# Nanobody variants against a DUF4926 domain-containing protein

Target, a DUF4926 domain-containing protein from a Phycisphaerales bacterium: MLKEHDVVTAIVNVPAEGLLAGDVGAVVHCYPEGDVYEVDFLDEQGRHKCVATLTGQQVMRLNLVSLSA

Starting nanobody, numbered sequentially along the chain: DVQLVESGGGLVQPGGSLRLSCAYSGSSSVVVIVDWYRQAPGKERELVAGIRFRSPGIADSTNYADSVKGRFTISRDSAKNTVYLQMNSLKPEDTAVYYCNALALRRFDEYHYWGQGTQVTVSS

Predicted complex (target, then binder):
């Protein structure tokens, strides 16, 4: 469902990673035969926050327009 | 770091049933496969049943050892992060400590985690 370089937002909190719903990141790896991804999240200043391993149910793809910056 | 907690073991008569539970909780890992193993005293640990999680709308893949096919059923409840092993028509040879094992993904790697085990005893 998601592809590498897709921009996503967390739609649930992930306390183990310090992630809150609304945090923004990019898909950096898609695992084969699954709905599981590595997502590289940014902080409010646009700096690297963490890489988290998440399911497709924990994130939602954002349109390219909202993240062309 | 995934933690697995097995439950549901006990003493049962031959022909009886038990339902084992494997509750998995992880902080930063995603569980994608859960297997049940068993180990009788003096024997090697053996695979009993496995379930591979699939995307929503796709049925999970399951597999069974020949010795338990038709008697055991593996399933999961993803809302509860729990995998079940329904064991019917139990035989004395099913007596063992049952362990769940999870394969989890984290940061481009795969990791295996083991529970502490739950005893199943099938005896008259």
């Amino acid at each position: 469902m998601l592809k590498e370089h897709d921009v996503v937002t967390a739609i649930v909190n992930v306390p183990a990673e310090g992630l809150l719903a609304g945090d923004v990141g990019a898909v950096v790896h898609c695992y084969p035969e699954g709905d599981v991804y590595e997502v590289d999240f940014l902080d409010e200043q646009g700096r690297h926050k963490c890489v988290a391993t998440l399911t497709g149910q924990q994130v939602m793809r954002l349109n390219l327009v909202s993240l062309s910056a | 770091d995934v933690q697995l907690v097995e439950s549901g073991g006990g003493l049962v008569q031959p022909g009886g049933s038990l339902r084992l539970s494997c509750a998995y909780s992880g902080s930063s890992s995603v569980v994608v496969i859960v297997d049940w193993y068993r180990q009788a005293p003096g024997k090697e640990r053996e695979l009993v049943a496995g379930i591979r999680f699939r995307s929503p709308g796709i049925a999970d893949s399951t597999n069974y050892a020949d010795s338990v096919k038709g008697r055991f059923t593996i399933s999961r409840d993803s809302a509860k992060n729990t995998v079940y092993l329904q064991m019917n028509s139990l035989k004395p040879e099913d007596t063992a400590v049952y362990y769940c094992n999870a394969l989890a993904l984290r940061r481009f790697d795969e990791y295996h985690y083991w529970g502490q085990g739950t005893q199943v005893t099938v005896s008259s």

All structures and binding changes described here come from computational prediction, not from measurement.

## CDR3 and the target's strands

Trial 1 makes S55G+L105P+F108R in the starting binder, the initial reference. S55 grazes target G34 and D35, and L105 rests on target Y31 and V36. F108 lies against target V28, H29, E38 and V51, and its backbone hydrogen-bonds to target Y31 and E38. This variant is predicted to stick less well than the reference and has no reliable pose. Replacing an aromatic ring with a charge may be costly, as may proline's constraint on CDR3.

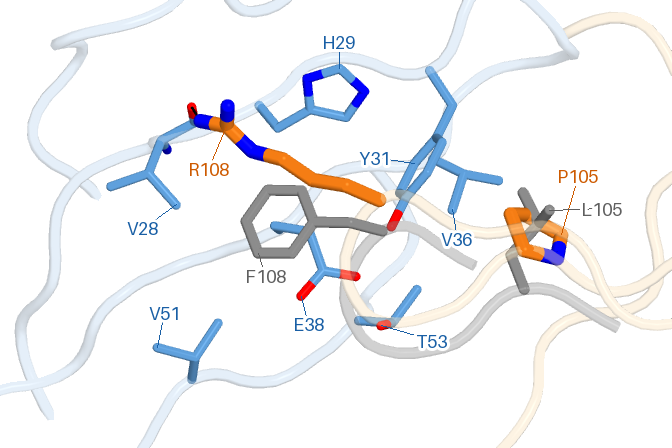
F108R and L105P near target V28, H29, Y31, V36 and E38, with old side chains gray, new ones orange and target residues blue. Here and below, any dashes link polar atoms that lie close in one sampled model; some don't hold up in repeat predictions, and the text doesn't count them.

Trial 2 introduces P56R+L105V+R106Q. P56 touches target Q57, L105 covers target Y31 and V36, and R106 brushes target Y31, E38 and T53. The complex is predicted to be weaker, and its geometry is uncertain. Valine may be too short to replace the leucine.

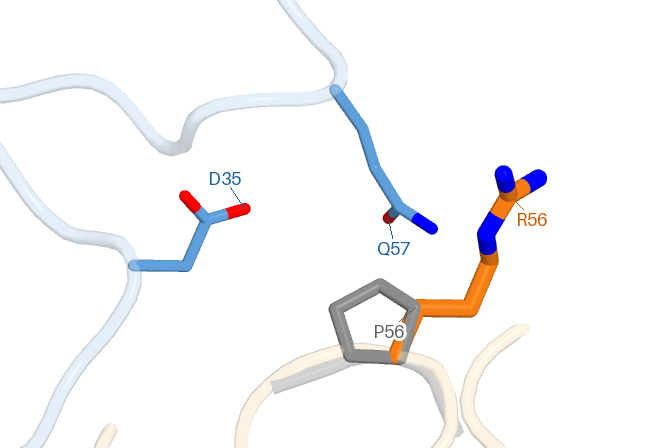
P56R overlaid on the reference pose, beside target D35 and Q57.

Trial 3, S28D+R106E+F108M, alters the F108 ring and two marginal contacts, R106 and S28, the latter near target A16, E17 and T53. The variant shows reduced predicted binding and cannot be placed reliably. The new carboxylates may be repelled by target E17 and E38, and methionine lacks the ring's flat face.

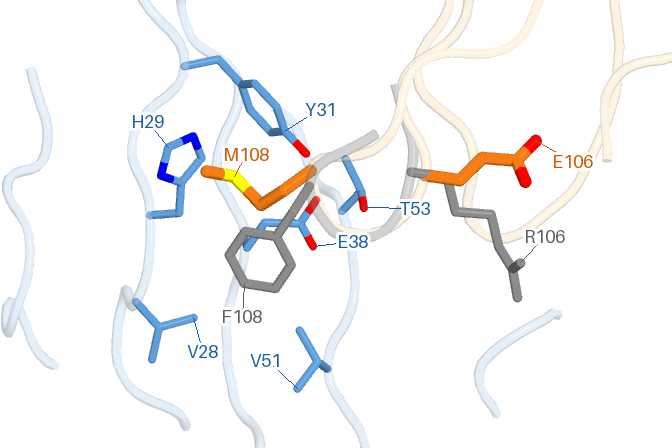
F108M and R106E overlaid on the reference pose, with target V28, H29, Y31 and E38.

Trial 4 combines R52T+S55P+L105F+F108W. R52 has no lasting target contact and S55 only a faint one, whereas L105 and F108 flank target Y31. The binder is expected to attach less firmly, with no clear orientation. Tryptophan may crowd the site at 108, or proline may distort CDR2.

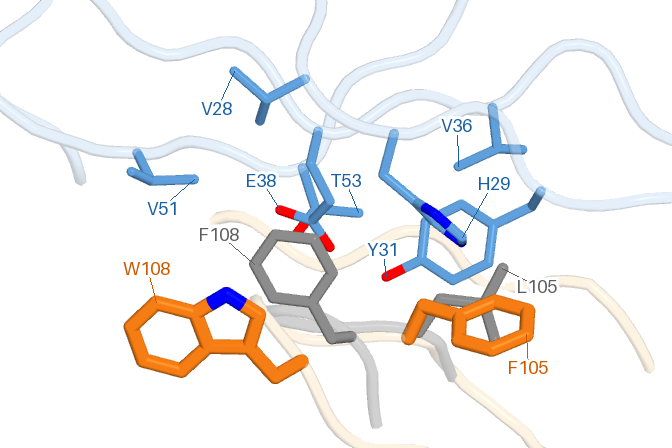
F108W and L105F overlaid on the reference pose, with target V28, H29, Y31 and V36.

## Position 107 and the surface around target E17

Trial 5 makes S55Y+L105F+R106Y+R107Y. Besides S55, L105 and R106, it replaces R107, which forms a salt bridge with target E17 and hydrogen-bonds to the backbone of target V51. Its own backbone bonds to target E38 and T53. These changes impair predicted binding and leave the pose unresolved. Removing two positive charges beside an acidic surface is a plausible cause.

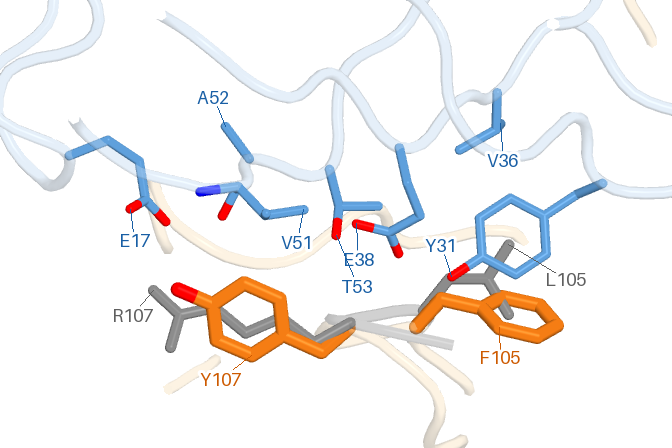
L105F and R107Y overlaid on the reference pose, with target E17, Y31, V36 and E38.

Trial 6 applies V30I+P56R+R107K+D109Q to the still unchanged reference. V30 sits on target V36, T53, L54 and T55, P56 meets target Q57, R107 pairs with target E17, and D109 skims target Y31. The predicted grip is tighter than before, and this variant becomes the reference.

K107 preserves the arginine's salt bridge and hydrogen bonds. I30 touches target V36 and T55, R56 has no stable partner, and Q109 still skims target Y31. These contacts do not explain the gain, although a more positive binder may suit the acidic site.

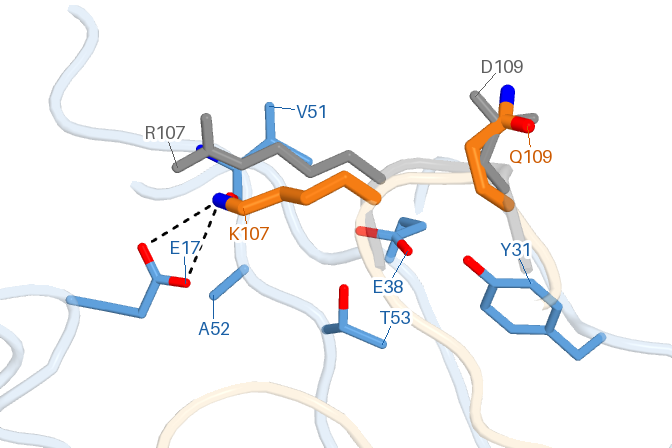
R107K and D109Q with target E17, Y31, E38, V51 and T53.

Trial 7 is I30T+S55N+R106K+K107E. In the new reference, I30 contacts target V36 and T55, S55 rests on target D35, and both R106 and K107 form salt bridges with target E17. The variant is predicted to stick far less well and lacks a dependable pose. Glutamate at 107 probably turns attraction into repulsion, while threonine offers less nonpolar surface at 30.

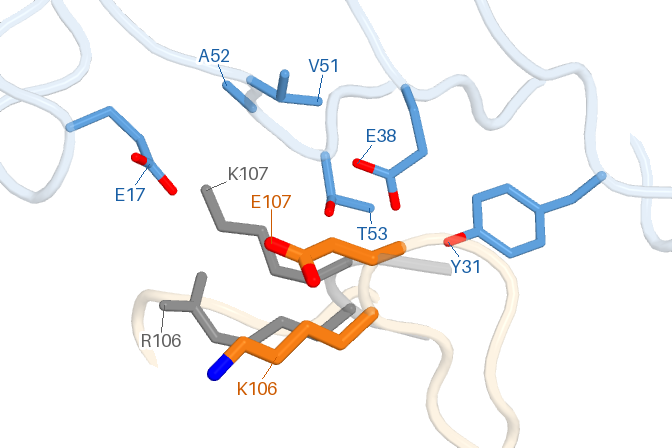
K107E and R106K overlaid on the reference pose, with target E17, E38 and T53.

Trial 8 introduces R54Q+K107R+H112N. Of the three original residues, only K107 engages the target consistently, through its salt bridge and hydrogen bonds. The modelled complex is weaker. R107 reproduces the lysine's interactions, and Q54 and N112 find no steady partners. Binder S55 gains a hydrogen bond to target D35, while binder V32 loses its contact with target E33. The contacts give no clear cause.

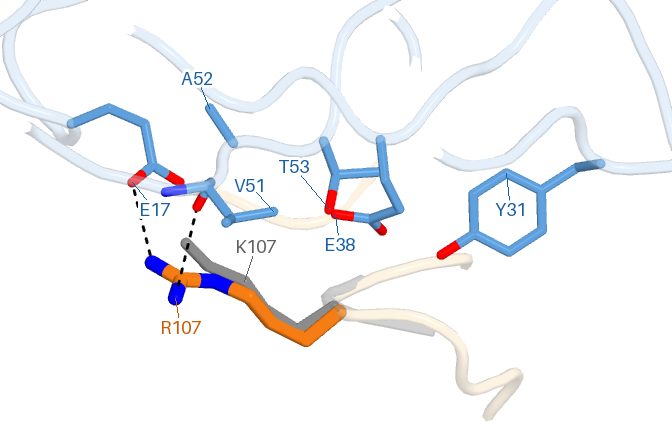
K107R with target E17, E38, V51 and T53.

Trial 9, I30V+R56P+K107R, restores three starting residues and retains Q109. It replaces I30 on target V36 and T55, the unpaired R56, and K107 at target E17. Predicted binding is reduced. V30 adds a contact with target T53 and P56 regains target Q57, but R107 lacks the salt bridge. D109Q alone therefore seems insufficient for the gain in trial 6. Both returns to R107 fare worse, which hints at a preference for lysine without isolating it.

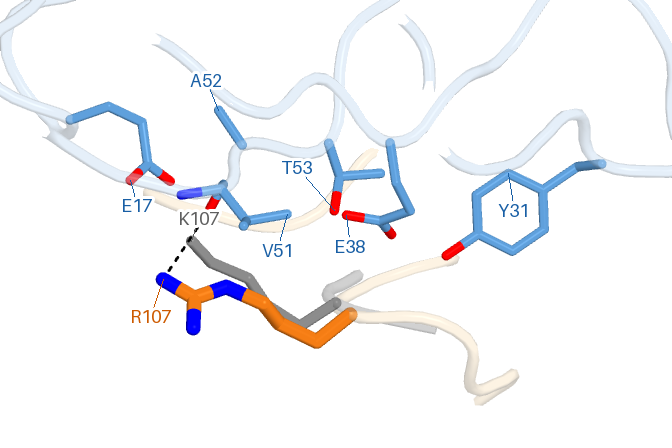
K107R beside target E17, Y31, E38 and V51.

Trial 10 combines S27A+S55Y+L103I+K107Q. S27 and L103 only graze target A16 and E33, respectively, while S55 contacts target D35 and K107 pairs with target E17. The binder is expected to attach much less firmly, and its placement is uncertain. Glutamine can hydrogen-bond but cannot form a salt bridge, and tyrosine may be too bulky at 55.

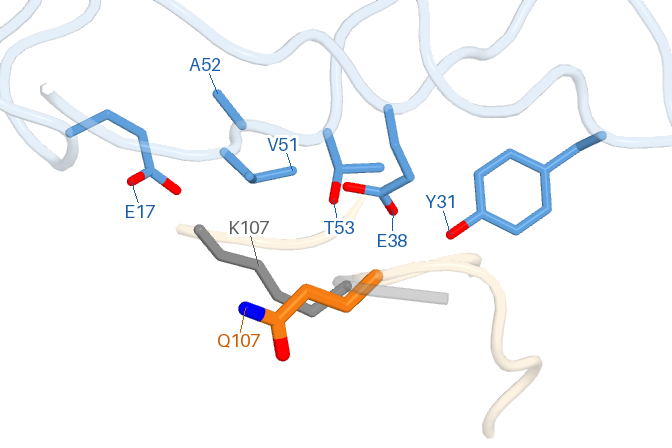
K107Q overlaid on the reference pose, with target E17, E38, V51 and T53.

## The target loop from Y31 to D35

Trial 11 makes R56V+K107Y+E110K. R56 has no stable contact, K107 bridges to target E17, and E110 lies close to the like charge of target E33. The changes severely impair predicted binding, and no trustworthy pose emerges. Any relief of repulsion at 110 may be outweighed by losing the charge at 107, where tyrosine also appeared in trial 5.

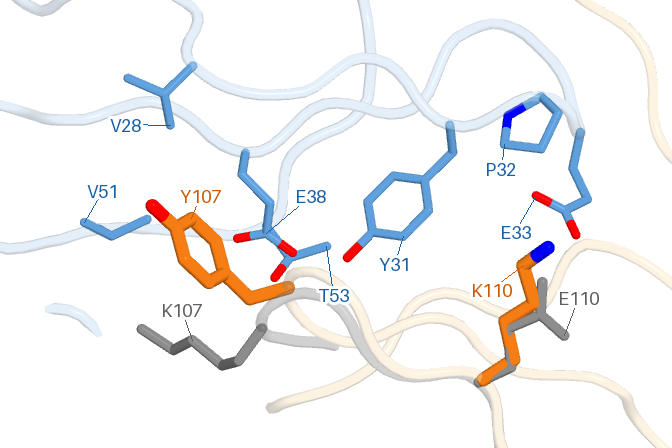
K107Y and E110K overlaid on the reference pose, with target Y31, E33, E38 and V51.

Trial 12 applies S28Y+V32P+S55D+F108R. S28 brushes target T53, V32 and S55 rest on target E33 and D35, respectively, and F108 covers the patch around target V28 and V51. The predicted grip is far looser, with no settled pose. As in trial 1, arginine probably substitutes poorly for the ring, and aspartate at 55 may be repelled by target D35.

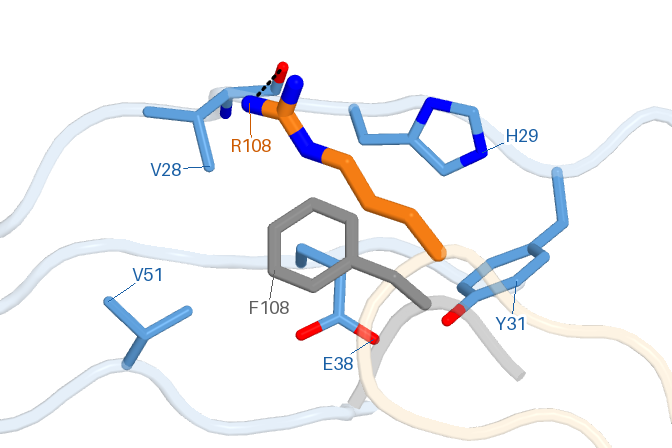
F108R with target V28, H29, Y31, E38 and V51.

Trial 13 is I33T+L105Y+R106H. I33 has no steady contact, L105 lies on target Y31, E33 and V36, and R106 pairs with target E17. The variant is predicted to stick far better and becomes the reference.

Y105 keeps the leucine's partners and adds a hydrogen bond to the backbone of target E33. T33 lightly touches target E33, and H106 gives up the salt bridge, only grazing target Y31, E38 and T53. Binder I30, V32 and L103 gain contacts with target L54, G34 and E33, respectively, and binder E110 no longer sits close to target E33. Tyrosine plausibly seats the loop better by combining packing with a polar bond, but its contribution is not isolated.

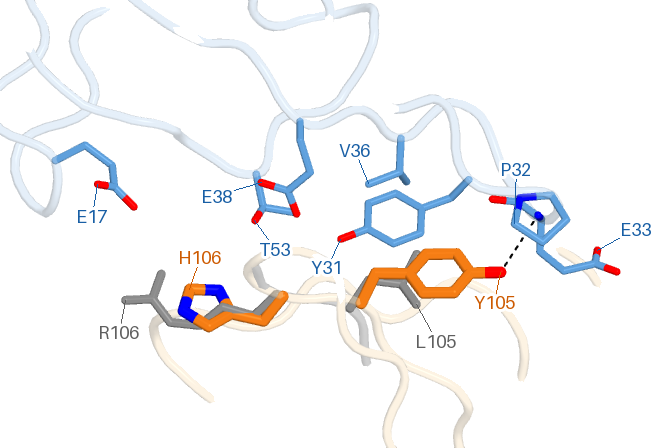
L105Y and R106H with target E17, Y31, E33, V36 and E38.

Trial 14 introduces I30V+S55G+Y105L+H106R. I30 now spans target V36, T53, L54 and T55, S55 and Y105 hydrogen-bond to target D35 and E33, respectively, and H106 is peripheral. The predicted complex is weaker.

Both hydrogen bonds disappear, V30 misses target L54, L105 retains only target Y31 and V36, and R106 forms no salt bridge. Binder V32 and L103 lose target G34 and E33, respectively. A new bond from binder R56 to the backbone of target G56 apparently cannot offset the reduced contact along the loop.

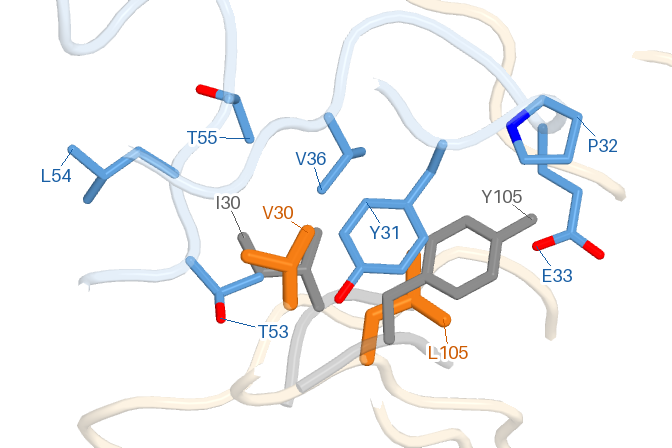
I30V and Y105L with target Y31, E33, V36, T53, L54 and T55.

Trial 15 combines I30S+F53H+Y105R. I30 and Y105 both lean on target V36, while F53 just reaches target G34. The variant shows greatly reduced predicted binding and no reliable geometry. Serine and arginine probably cover this nonpolar surface poorly, even though arginine could complement target E33.

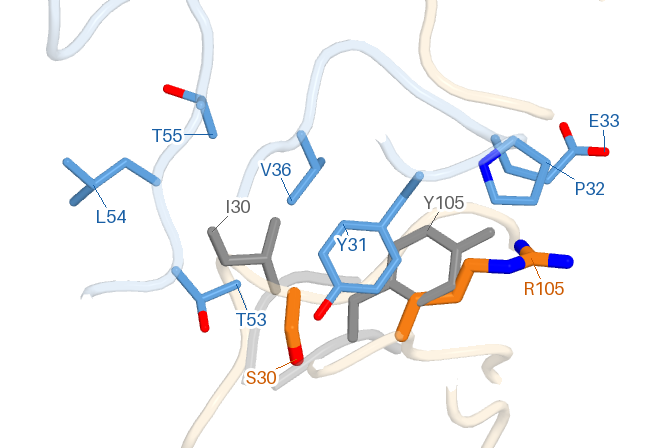
Y105R and I30S overlaid on the reference pose, with target Y31, E33, V36 and L54.

Trial 16 makes R52Y+Y105F+F108I. R52 grazes target E33, Y105 bonds to that residue's backbone, and F108 lies on target V28, H29, E38 and V51. The binder is expected to attach far less firmly, in an undetermined orientation. Phenylalanine lacks the hydroxyl that likely makes the bond from 105, and branched isoleucine may fit poorly at 108.

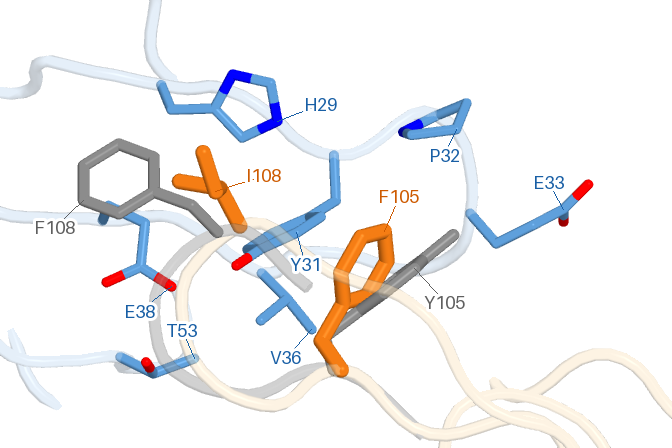
F108I and Y105F overlaid on the reference pose, with target H29, Y31, E33, V36 and E38.

## CDR1 and CDR2 contacts

Trial 17 applies I30L+V32A+F53L+H106T. I30 sits on target V36 and T53 to T55, and V32 on target E33 and G34, while F53 and H106 make only light contact. The changes strongly impair predicted binding and leave the pose in doubt. Leucine branches differently from isoleucine and alanine is shorter than valine, so CDR1 may lose its fit.

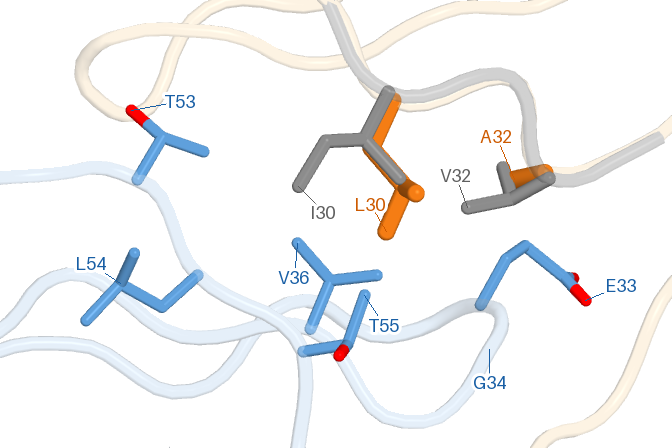
I30L and V32A overlaid on the reference pose, with target E33, G34, V36 and L54.

Trial 18 is S55H+R56Q+L103P+H106R. S55 hydrogen-bonds to target D35, R56 touches target Q57, L103 contacts target E33, and H106 grazes target Y31, E38 and T53. The predicted grip is much looser, with no credible pose. Histidine may be too large at 55, and proline may disturb CDR3.

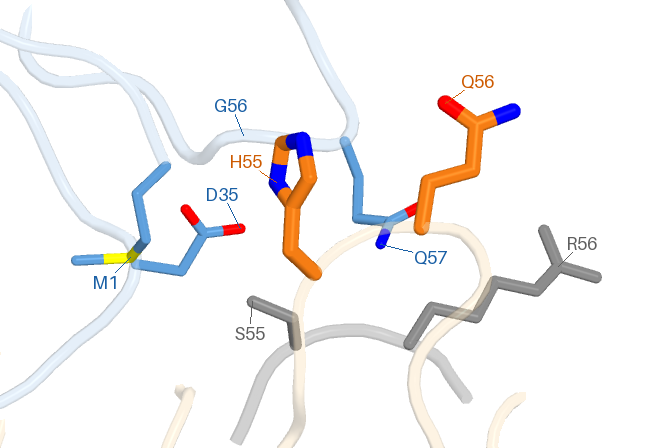
S55H and R56Q with target M1, D35, G56 and Q57.

## What the target favors

The best design is that of trial 13, carrying V30I+I33T+P56R+L105Y+R106H+R107K+D109Q. It is predicted to bind far better than the starting nanobody, with a confidently modelled interface.

Its sequence is: DVQLVESGGGLVQPGGSLRLSCAYSGSSSIVVTVDWYRQAPGKERELVAGIRFRSRGIADSTNYADSVKGRFTISRDSAKNTVYLQMNSLKPEDTAVYYCNALAYHKFQEYHYWGQGTQVTVSS

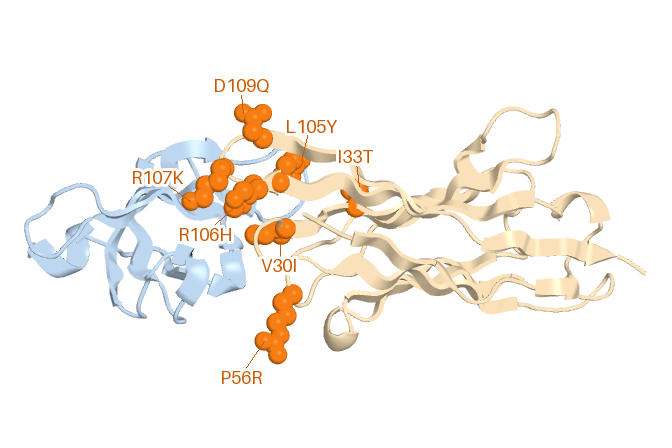
The final complex, with the target pale blue, the binder pale orange and side chains that differ from the start as orange spheres.

The predictions favor an interface centered on binder CDR3. Position 105 suits tyrosine, which packs on target Y31 and V36 and bonds to the backbone of target E33. Position 107 suits a positive side chain, possibly lysine over arginine, facing target E17. Position 108 suits phenylalanine against target V28, H29, E38 and V51. The backbone at 107 and 108 also hydrogen-bonds to the target, whereas a salt bridge from 106 appears dispensable.

Around this core, the predictions favor isoleucine at binder position 30 on target V36 and T53 to T55, valine at 32 and leucine at 103 against target E33, and a small hydrogen-bonding serine at 55 beside target D35. They disfavor new negative charges facing the acidic residues, neutral residues at 107, replacement of F108, small polar residues at 30, and proline at 32, 55, 103 or 105. Every trial changes several residues, so each of these preferences remains an inference.